A small three-helix binder for MepS, one substitution at a time

The target is the murein DD-endopeptidase MepS/murein LD-carboxypeptidase from Eubacteriales, an enzyme that acts on the peptides of the bacterial cell wall. The sequence used here may be a single domain of it.

Target: MWGAEGPNSFDCSGFTQYVFKKSVGVSIPRVSRDQSKFGQSVSRSNLQKGDLIFFDTDGSNNGYVSHVGIYMGGNQFIHASSSGKKVIISNMSSYYNSAFVNARRVL

The binder is a minibinder of 64 residues, built as three helices.

Starting binder: DIYEIILEVFKEIATIKDKKSFKKKSKIFKAIFKVAMEASGDKKKTKKLKKEIKKLLKKREKKF

Folding the sequences together gives this model.
């Protein structure tokens, strides 16, 4: 499915969709905003490894979901960059804390 | 350092007492590991990590 260089292309929600399909055979929605409404709602304090975590990264600060990642524990999450060429781990630092919208548990 | 983070995640997964939860999280994070390691291109480090992860998960599975 993917070449030796990794995935040909991922946006943030395509990455999460791929992971859940390949791991447990669950098809989550294609778009991050729709993913933010799928599964069981999870509070910030109850985050567990594997939860989807959603952010408003477009600067509107109105809670409009524009980005998604997968919580890794330890205040960290894994996500695809906007170009889809890199999968990276980021800390829930001041920026991502401010951008946080909600979280969902698929499993 | 992505390799260290991934290994630490699997060490924590190996402490999960609920068999169902252990199996689900193992599957999800194996898929995440596969994607992250393909992007890295370091075959030796990937092979070593696969071996360590397999060892950790197998050890936990024996205890169920």
């Amino acid at each position: 499915m993917w070449g030796a260089e990794g995935p040909n292309s991922f946006d943030c929600s395509g990455f999460t969709q791929y992971v859940f399909k390949k791991s447990v055979g669950v098809s989550i929605p294609r778009v991050s905003r729709d993913q933010s409404k799928f599964g069981q709602s999870v509070s910030r304090s109850n985050l567990q490894k594997g939860d989807l975590i959603f952010f408003d990264t477009d600067g509107s600060n109105n809670g409009y979901v524009s980005h998604v990642g997968i919580y890794m524990g330890g205040n960290q999450f894994i996500h695809a960059s906007s170009s889809g060429k890199k999968v990276i781990i980021s800390n829930m630092s001041s920026y991502y804390n401010s951008a946080f919208v909600n979280a969902r548990r698929v499993l | 350092d992505i390799y260290e983070i991934i290994l630490e995640v699997f060490k924590e997964i190996a402490t999960i007492k609920d068999k169902k939860s252990f199996k689900k999280k193992s599957k999800i994070f194996k898929a995440i590991f596969k994607v992250a390691m393909e992007a890295s291109g370091d075959k030796k480090k990937t092979k070593k990590l696969k071996k360590e992860i397999k060892k950790l998960l197998k050890k936990r599975e024996k205890k169920f």

Helices 1 and 2 of the binder lie on the target, and much of what they touch is greasy. I2 and I5, at the start of helix 1, rest on the target's I89. Further along, V9 and E12 meet the target's K49, a lysine that E12 also pairs with by charge. Helix 2 runs past the target's L107, S23 and V24, then over a patch that includes V19, I70 and I78, and V35 sits among F10, F15 and Y18. F29, also on helix 2, covers K49, G50 and M72.

Substitutions were tried in turn, each on the best design so far, called the baseline here. A mutant replaced the baseline only if its computed binding was better. Everything below, shapes and effects alike, comes from a model's calculations rather than from the bench, and real binding may differ.

The first mutant carried A39Q, near the end of helix 2. The alanine had no lasting contact with the target. Computed binding went up, and A39Q joined the baseline. Q39 lay against the target's V87 and its side chain hydrogen bonded to the V87 backbone. Elsewhere, V9 now reached M72 and K25 hydrogen bonded to Q48. A likely reason is that glutamine is long and polar enough to use a backbone group that alanine could not reach.

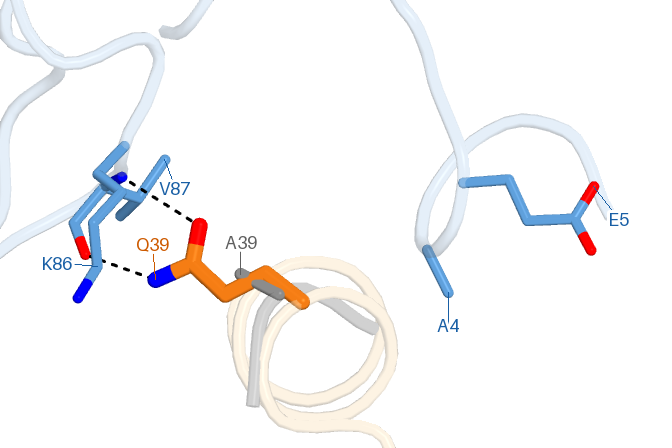
A39Q on the binder, with the old side chain in gray, the new one in orange and the target's A4, E5, K86 and V87 in blue. In every panel, a dashed line is a polar contact in that particular model; only those that persist from model to model count as bonds in the text.

Next came E12D on helix 1. E12 lay along the target's K49 and formed a salt bridge with it. Computed binding was about level, so the glutamate stayed. D12 kept both the contact and the salt bridge. The two side chains carry the same charge and differ by one carbon in length, which probably explains the small effect.

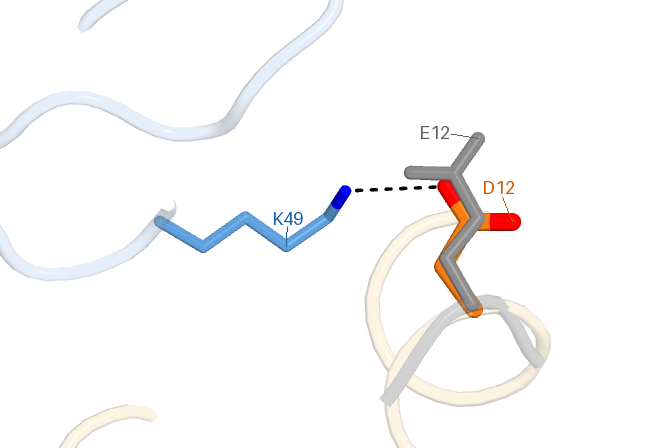
E12D beside the target's K49.

A double mutant followed, K25Y + E38K, both on helix 2. K25 hydrogen bonded to the target's Q48, while E38 had no lasting contact. Computed binding went down, and the baseline was kept. Y25 rested on K49 but no longer hydrogen bonded to Q48, and K38 still met nothing on the target. V9 also lost its touch on M72. The lost hydrogen bond may have mattered, though this pair alone cannot say which substitution did the harm.

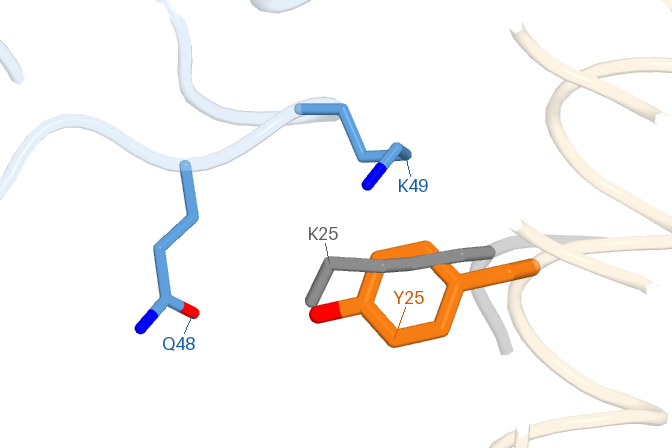
K25Y near the target's Q48 and K49.

V9P + I28D changed one residue on each of the two contacting helices. V9 touched the target's K49 and M72, and I28 touched F20. Computed binding fell sharply, and neither substitution was kept. The model gave no trustworthy placement for this mutant, so there are no new contacts to read. Proline tends to disrupt a helix and aspartate puts a charge where a greasy side chain had been; either could be to blame, or both.

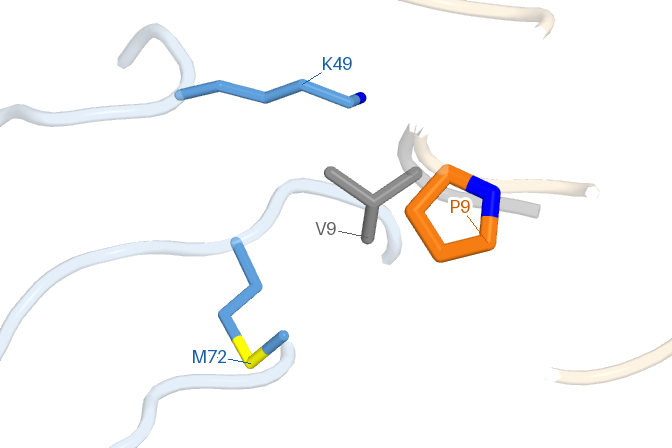
V9P laid onto the earlier design's pose, near the target's K49 and M72.

I13W was a single substitution on helix 1. The isoleucine made only a glancing contact with the target's K49. Computed binding dropped a long way, and I13 stayed. On paper the tryptophan had more to hold: it covered K49 and M72 and hydrogen bonded to the M72 backbone. But F29 lost its contacts with K49 and G50. The large side chain probably took space that F29 had been using, so its own new contacts came at a price.

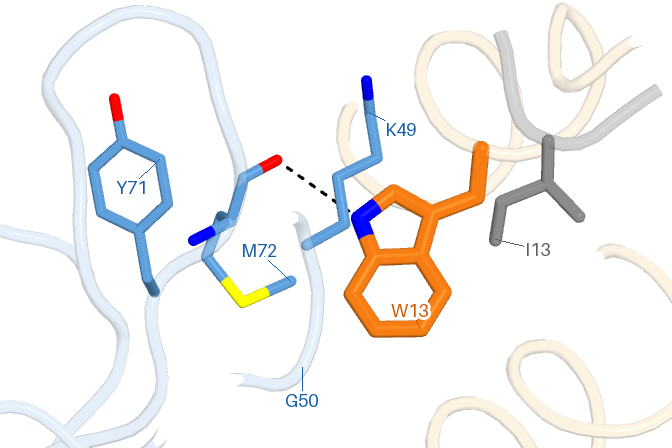
I13W near the target's K49, G50, Y71 and M72.

K25Y was then tested without a partner. As before, the lysine's contact was a hydrogen bond to the target's Q48. Computed binding again went down, and the lysine stayed. This time Y25 did hydrogen bond to Q48 and also rested on K49, so losing that bond cannot be the general explanation. V9 lost M72 and K27 lost V24, which hints that the bulkier ring disturbed its neighbors. The result does show that K25Y is unfavorable in the model without any help from E38K.

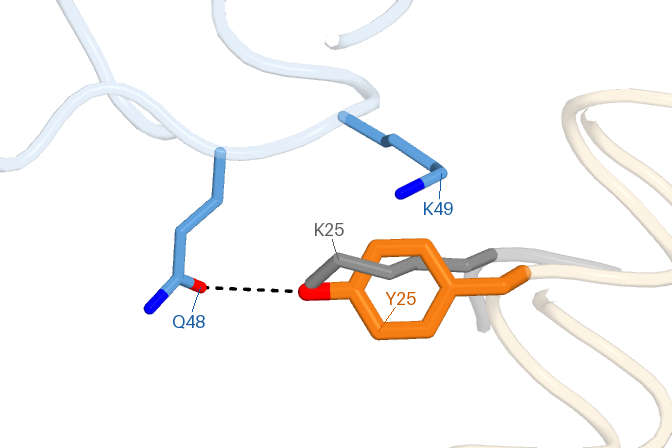
K25Y, tested alone, near the target's Q48 and K49.

I28A + E38D paired two positions on helix 2. I28 touched the target's F20, and E38 touched nothing lasting. Computed binding held steady, and the baseline did not change. A28 met L107 instead of F20, and D38 remained without a contact. F33 picked up M72 and I78, while I5 lost I89 and K27 lost V24. The gains and losses may have roughly cancelled, which would let a smaller greasy residue pass at position 28.

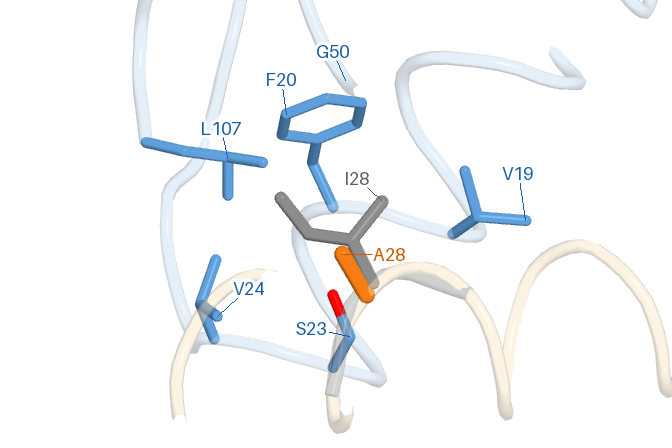
I28A near the target's V19, F20, S23, V24, G50 and L107.

Q39I returned to the end of helix 2. Q39 lay on the target's V87 and hydrogen bonded to its backbone. Computed binding went down, so the glutamine stayed. I39 touched both K86 and V87, and A36 also reached V87, but the hydrogen bond was gone. So were V9's contact with M72 and K25's hydrogen bond to Q48. Isoleucine has no polar group to offer the backbone, which is the simplest reading of the drop.

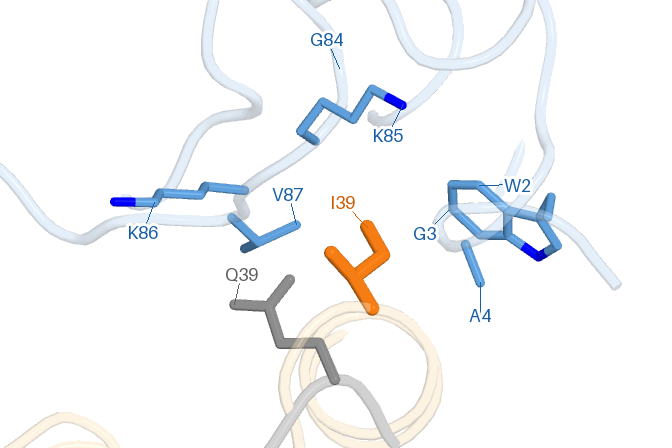
Q39I near the target's W2, G3, A4, G84, K85, K86 and V87.

E12Q kept the size of the side chain at position 12 but removed its charge. E12 had its salt bridge and its close contact with the target's K49. The substitution made little difference to computed binding, and the baseline stood. Q12 still lay on K49 and replaced the salt bridge with a hydrogen bond. That polar link may be enough here, with or without a full charge.

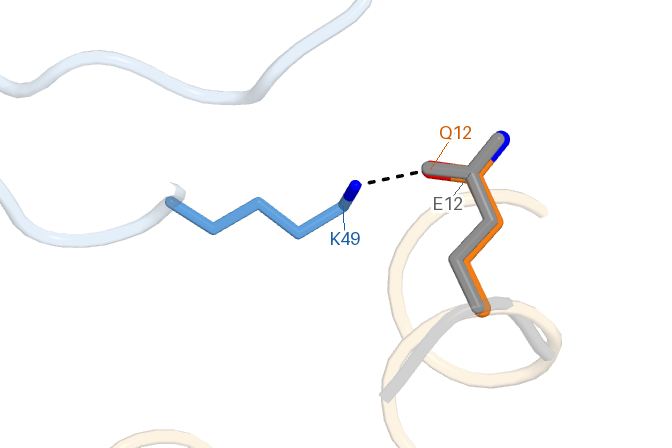
E12Q beside the target's K49.

E38L put a greasy side chain at a position on helix 2 that had no lasting contact with the target. Computed binding was essentially unchanged, and E38 was retained. L38 came no closer than a faint touch on P7. With so little target within reach, the side chain probably has little to act on.

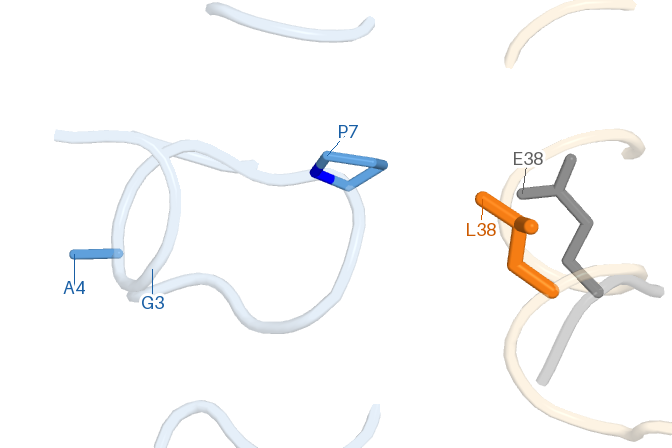
E38L near the target's G3, A4 and P7.

F29M + K34R was another pair on helix 2. F29 spread over the target's K49, G50 and M72; K34 had no lasting contact. Computed binding went down, and both original residues stayed. M29 held K49 and M72 but lost G50, and R34 met nothing. Methionine lacks the broad, flat ring of phenylalanine, which may matter on this surface, but the two substitutions were not separated.

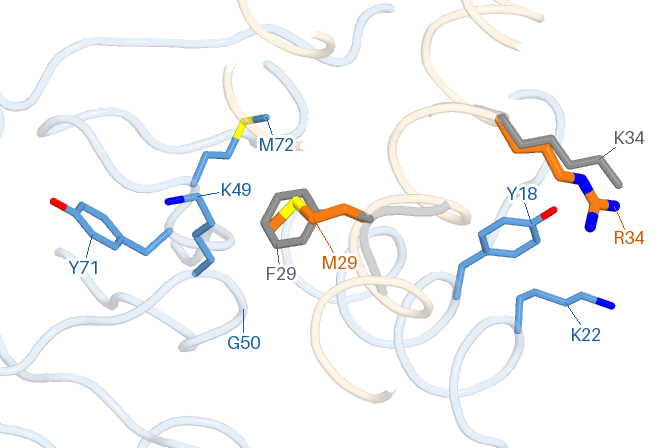
F29M and K34R near the target's Y18, K22, K49, G50, Y71 and M72.

V9R placed a long, charged side chain in the middle of helix 1. The valine touched the target's K49 and M72. Computed binding went up, and V9R was carried forward into the baseline. R9 kept both contacts and added a hydrogen bond to Q76, even though its positive charge sat close to that of K49. I13 now rested on K49 too, and I28 on G50. The arginine's reach to Q76 probably outweighed the awkward pairing of like charges.

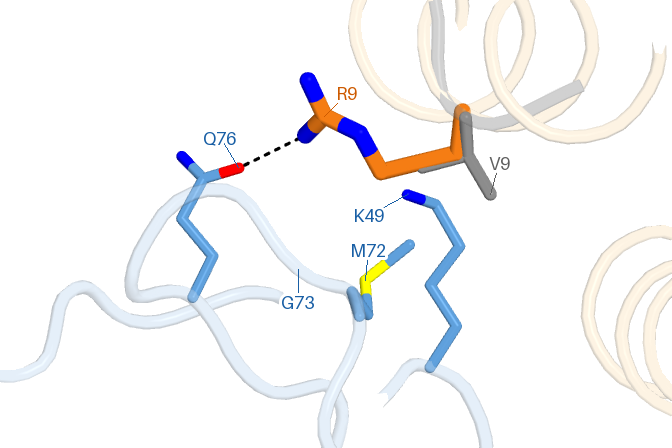
V9R near the target's K49, M72, G73 and Q76.

K27M + I28H changed two neighbors on helix 2. K27 lay on the target's S23 and V24, and I28 on F20 and G50. Computed binding fell steeply, and the baseline was kept. H28 actually touched more than the isoleucine had, namely F20, S23, G50 and L107, with a hydrogen bond to S23. M27 kept only a slight contact with S23, K24 lost L107, and A31 lost V19. A polar ring may suit this greasy spot poorly, but the contacts do not settle which substitution was responsible.

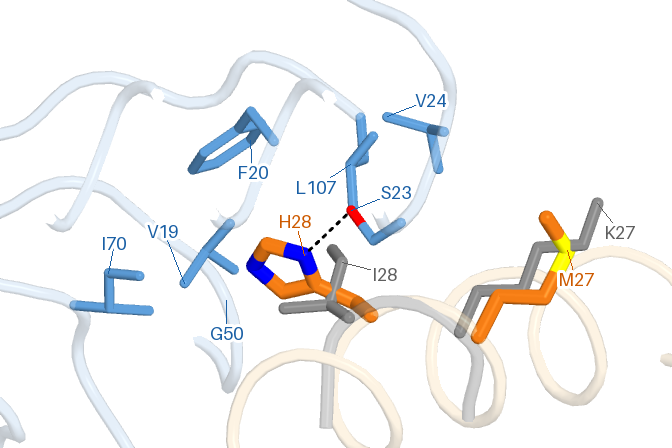
K27M and I28H near the target's V19, F20, S23, V24, G50, I70 and L107.

E12N + I13H altered adjacent residues on helix 1. E12 held the target's K49 by contact and salt bridge, and I13 rested on the same lysine. Computed binding dropped heavily, and neither substitution was adopted. N12 hydrogen bonded to K49 through both its side chain and its backbone, but H13 hardly met that lysine, and R9 lost its contact with it. Losing the greasy cover of I13 is one plausible cause; the shorter, uncharged N12 may also have contributed.

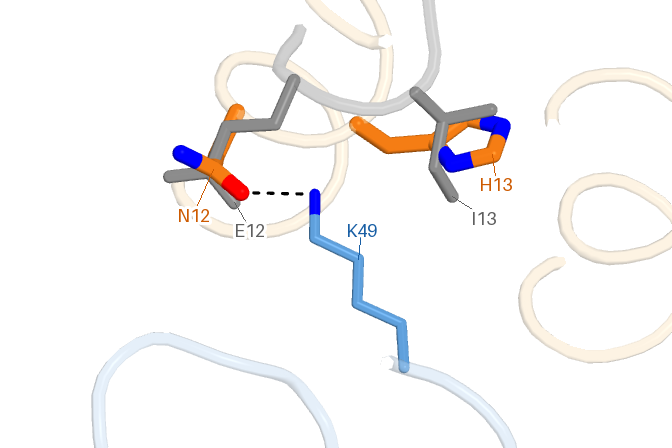
E12N and I13H beside the target's K49.

R9D + I13L came next, again on helix 1. R9 touched the target's K49 and M72 and hydrogen bonded to Q76, while I13 lay on K49. Computed binding went down, leaving the baseline as it was. D9 formed a salt bridge with K49, hydrogen bonded to it through its backbone and still touched M72, but it no longer reached Q76. L13 stayed on K49. Swapping like charges for opposite ones did not rescue the pair, perhaps because aspartate is too short to replace arginine's contact with Q76.

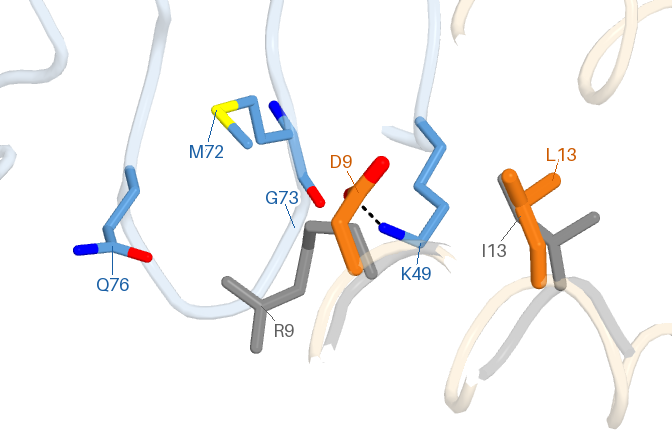
R9D and I13L near the target's K49, M72, G73 and Q76.

K24Y + A31V worked on two points of helix 2. K24 lay against the target's L107, and A31 against V19 and S23. Computed binding went up, and both substitutions entered the baseline together. Y24 touched V24 as well as L107 and hydrogen bonded to the L107 backbone. V31 reached Y18, V19, K22 and S23, though I32 lost V19. Both new side chains offer more greasy surface, which fits this part of the target, but the gain cannot be divided between them.

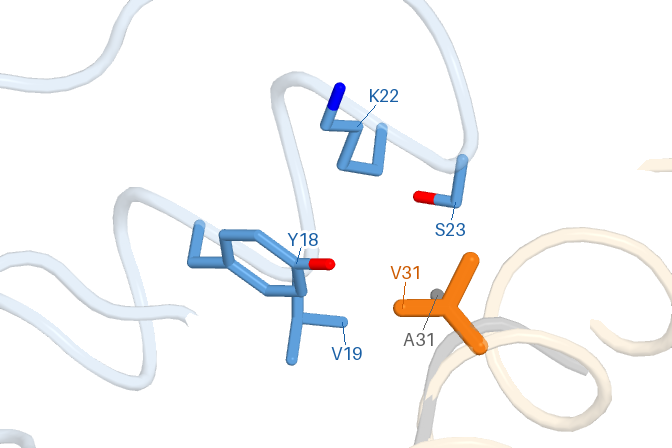
A31V near the target's Y18, V19, K22 and S23.

L56A moved to helix 3, where the leucine had no lasting contact with the target. Computed binding did not shift noticeably, and L56 stayed. A56 had no contact either. A residue that does not meet the target would be expected to have little direct effect.

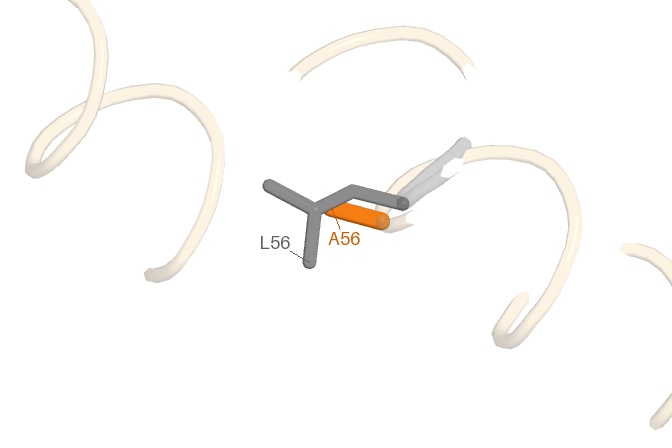
L56A on helix 3, with no target residue close enough to be drawn.

K25I tried a greasy, unringed side chain at position 25. In this baseline the lysine lay on the target's K49 and hydrogen bonded to Q48. Computed binding stayed about where it was, and the lysine was kept. I25 still rested on K49 but gave up the hydrogen bond. That bond seems to add little here, at least when contact with K49 survives.

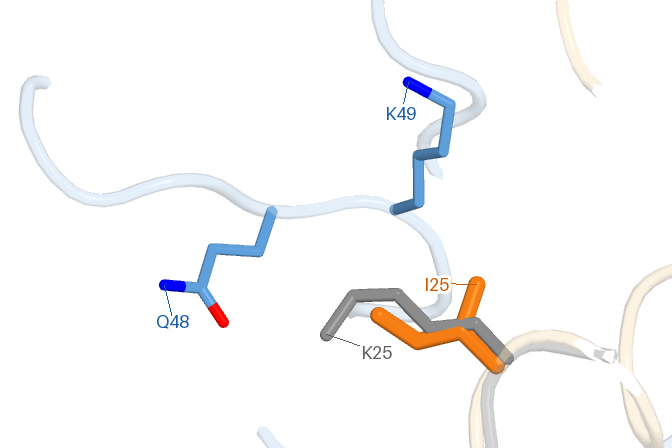
K25I near the target's Q48 and K49.

The best design overall was therefore the starting binder with A39Q, V9R, K24Y and A31V. Its computed binding was far above that of the start.

Final binder: DIYEIILERFKEIATIKDKKSFKYKSKIFKVIFKVAMEQSGDKKKTKKLKKEIKKLLKKREKKF

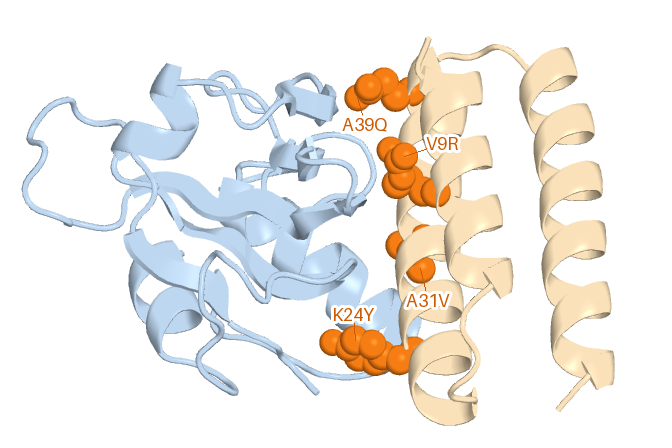
The whole final complex, with the target in pale blue, the binder in pale orange and the side chains that differ from the start as orange spheres.

What does this target want from a binder? The predictions favor a greasy core with polar side chains placed where they can reach something specific. On helix 1, I2 and I5 cover the target's I89, though neither was varied. Position 9 favors a long arginine that touches K49 and M72 and reaches Q76; proline and aspartate did worse there, but only in pairs. Position 12 needs a polar partner for K49, and glutamate, aspartate and glutamine came out about equal. Position 13 is best left as isoleucine: tryptophan alone was costly, and histidine and leucine appeared only in losing pairs.

On helix 2, a tyrosine at 24 and a valine at 31 are favored as a pair, against L107 and V24 and against the Y18 to S23 stretch. Position 25 accepts lysine or isoleucine but not tyrosine, though the isoleucine was tested in a later baseline. Position 28 seems to want a greasy residue, and even alanine passed in a pair, while aspartate and histidine each came with a large loss in mixed company. Phenylalanine at 29 looks worth keeping, with the same caution about a paired test. At 39, glutamine beat both alanine and isoleucine, so a side chain that can hydrogen bond to the V87 backbone is the clearest polar request. Positions 38 and 56 have little say in the model. Above all, more contacts did not always mean better computed binding: a bulky newcomer can cost its neighbors more than it brings.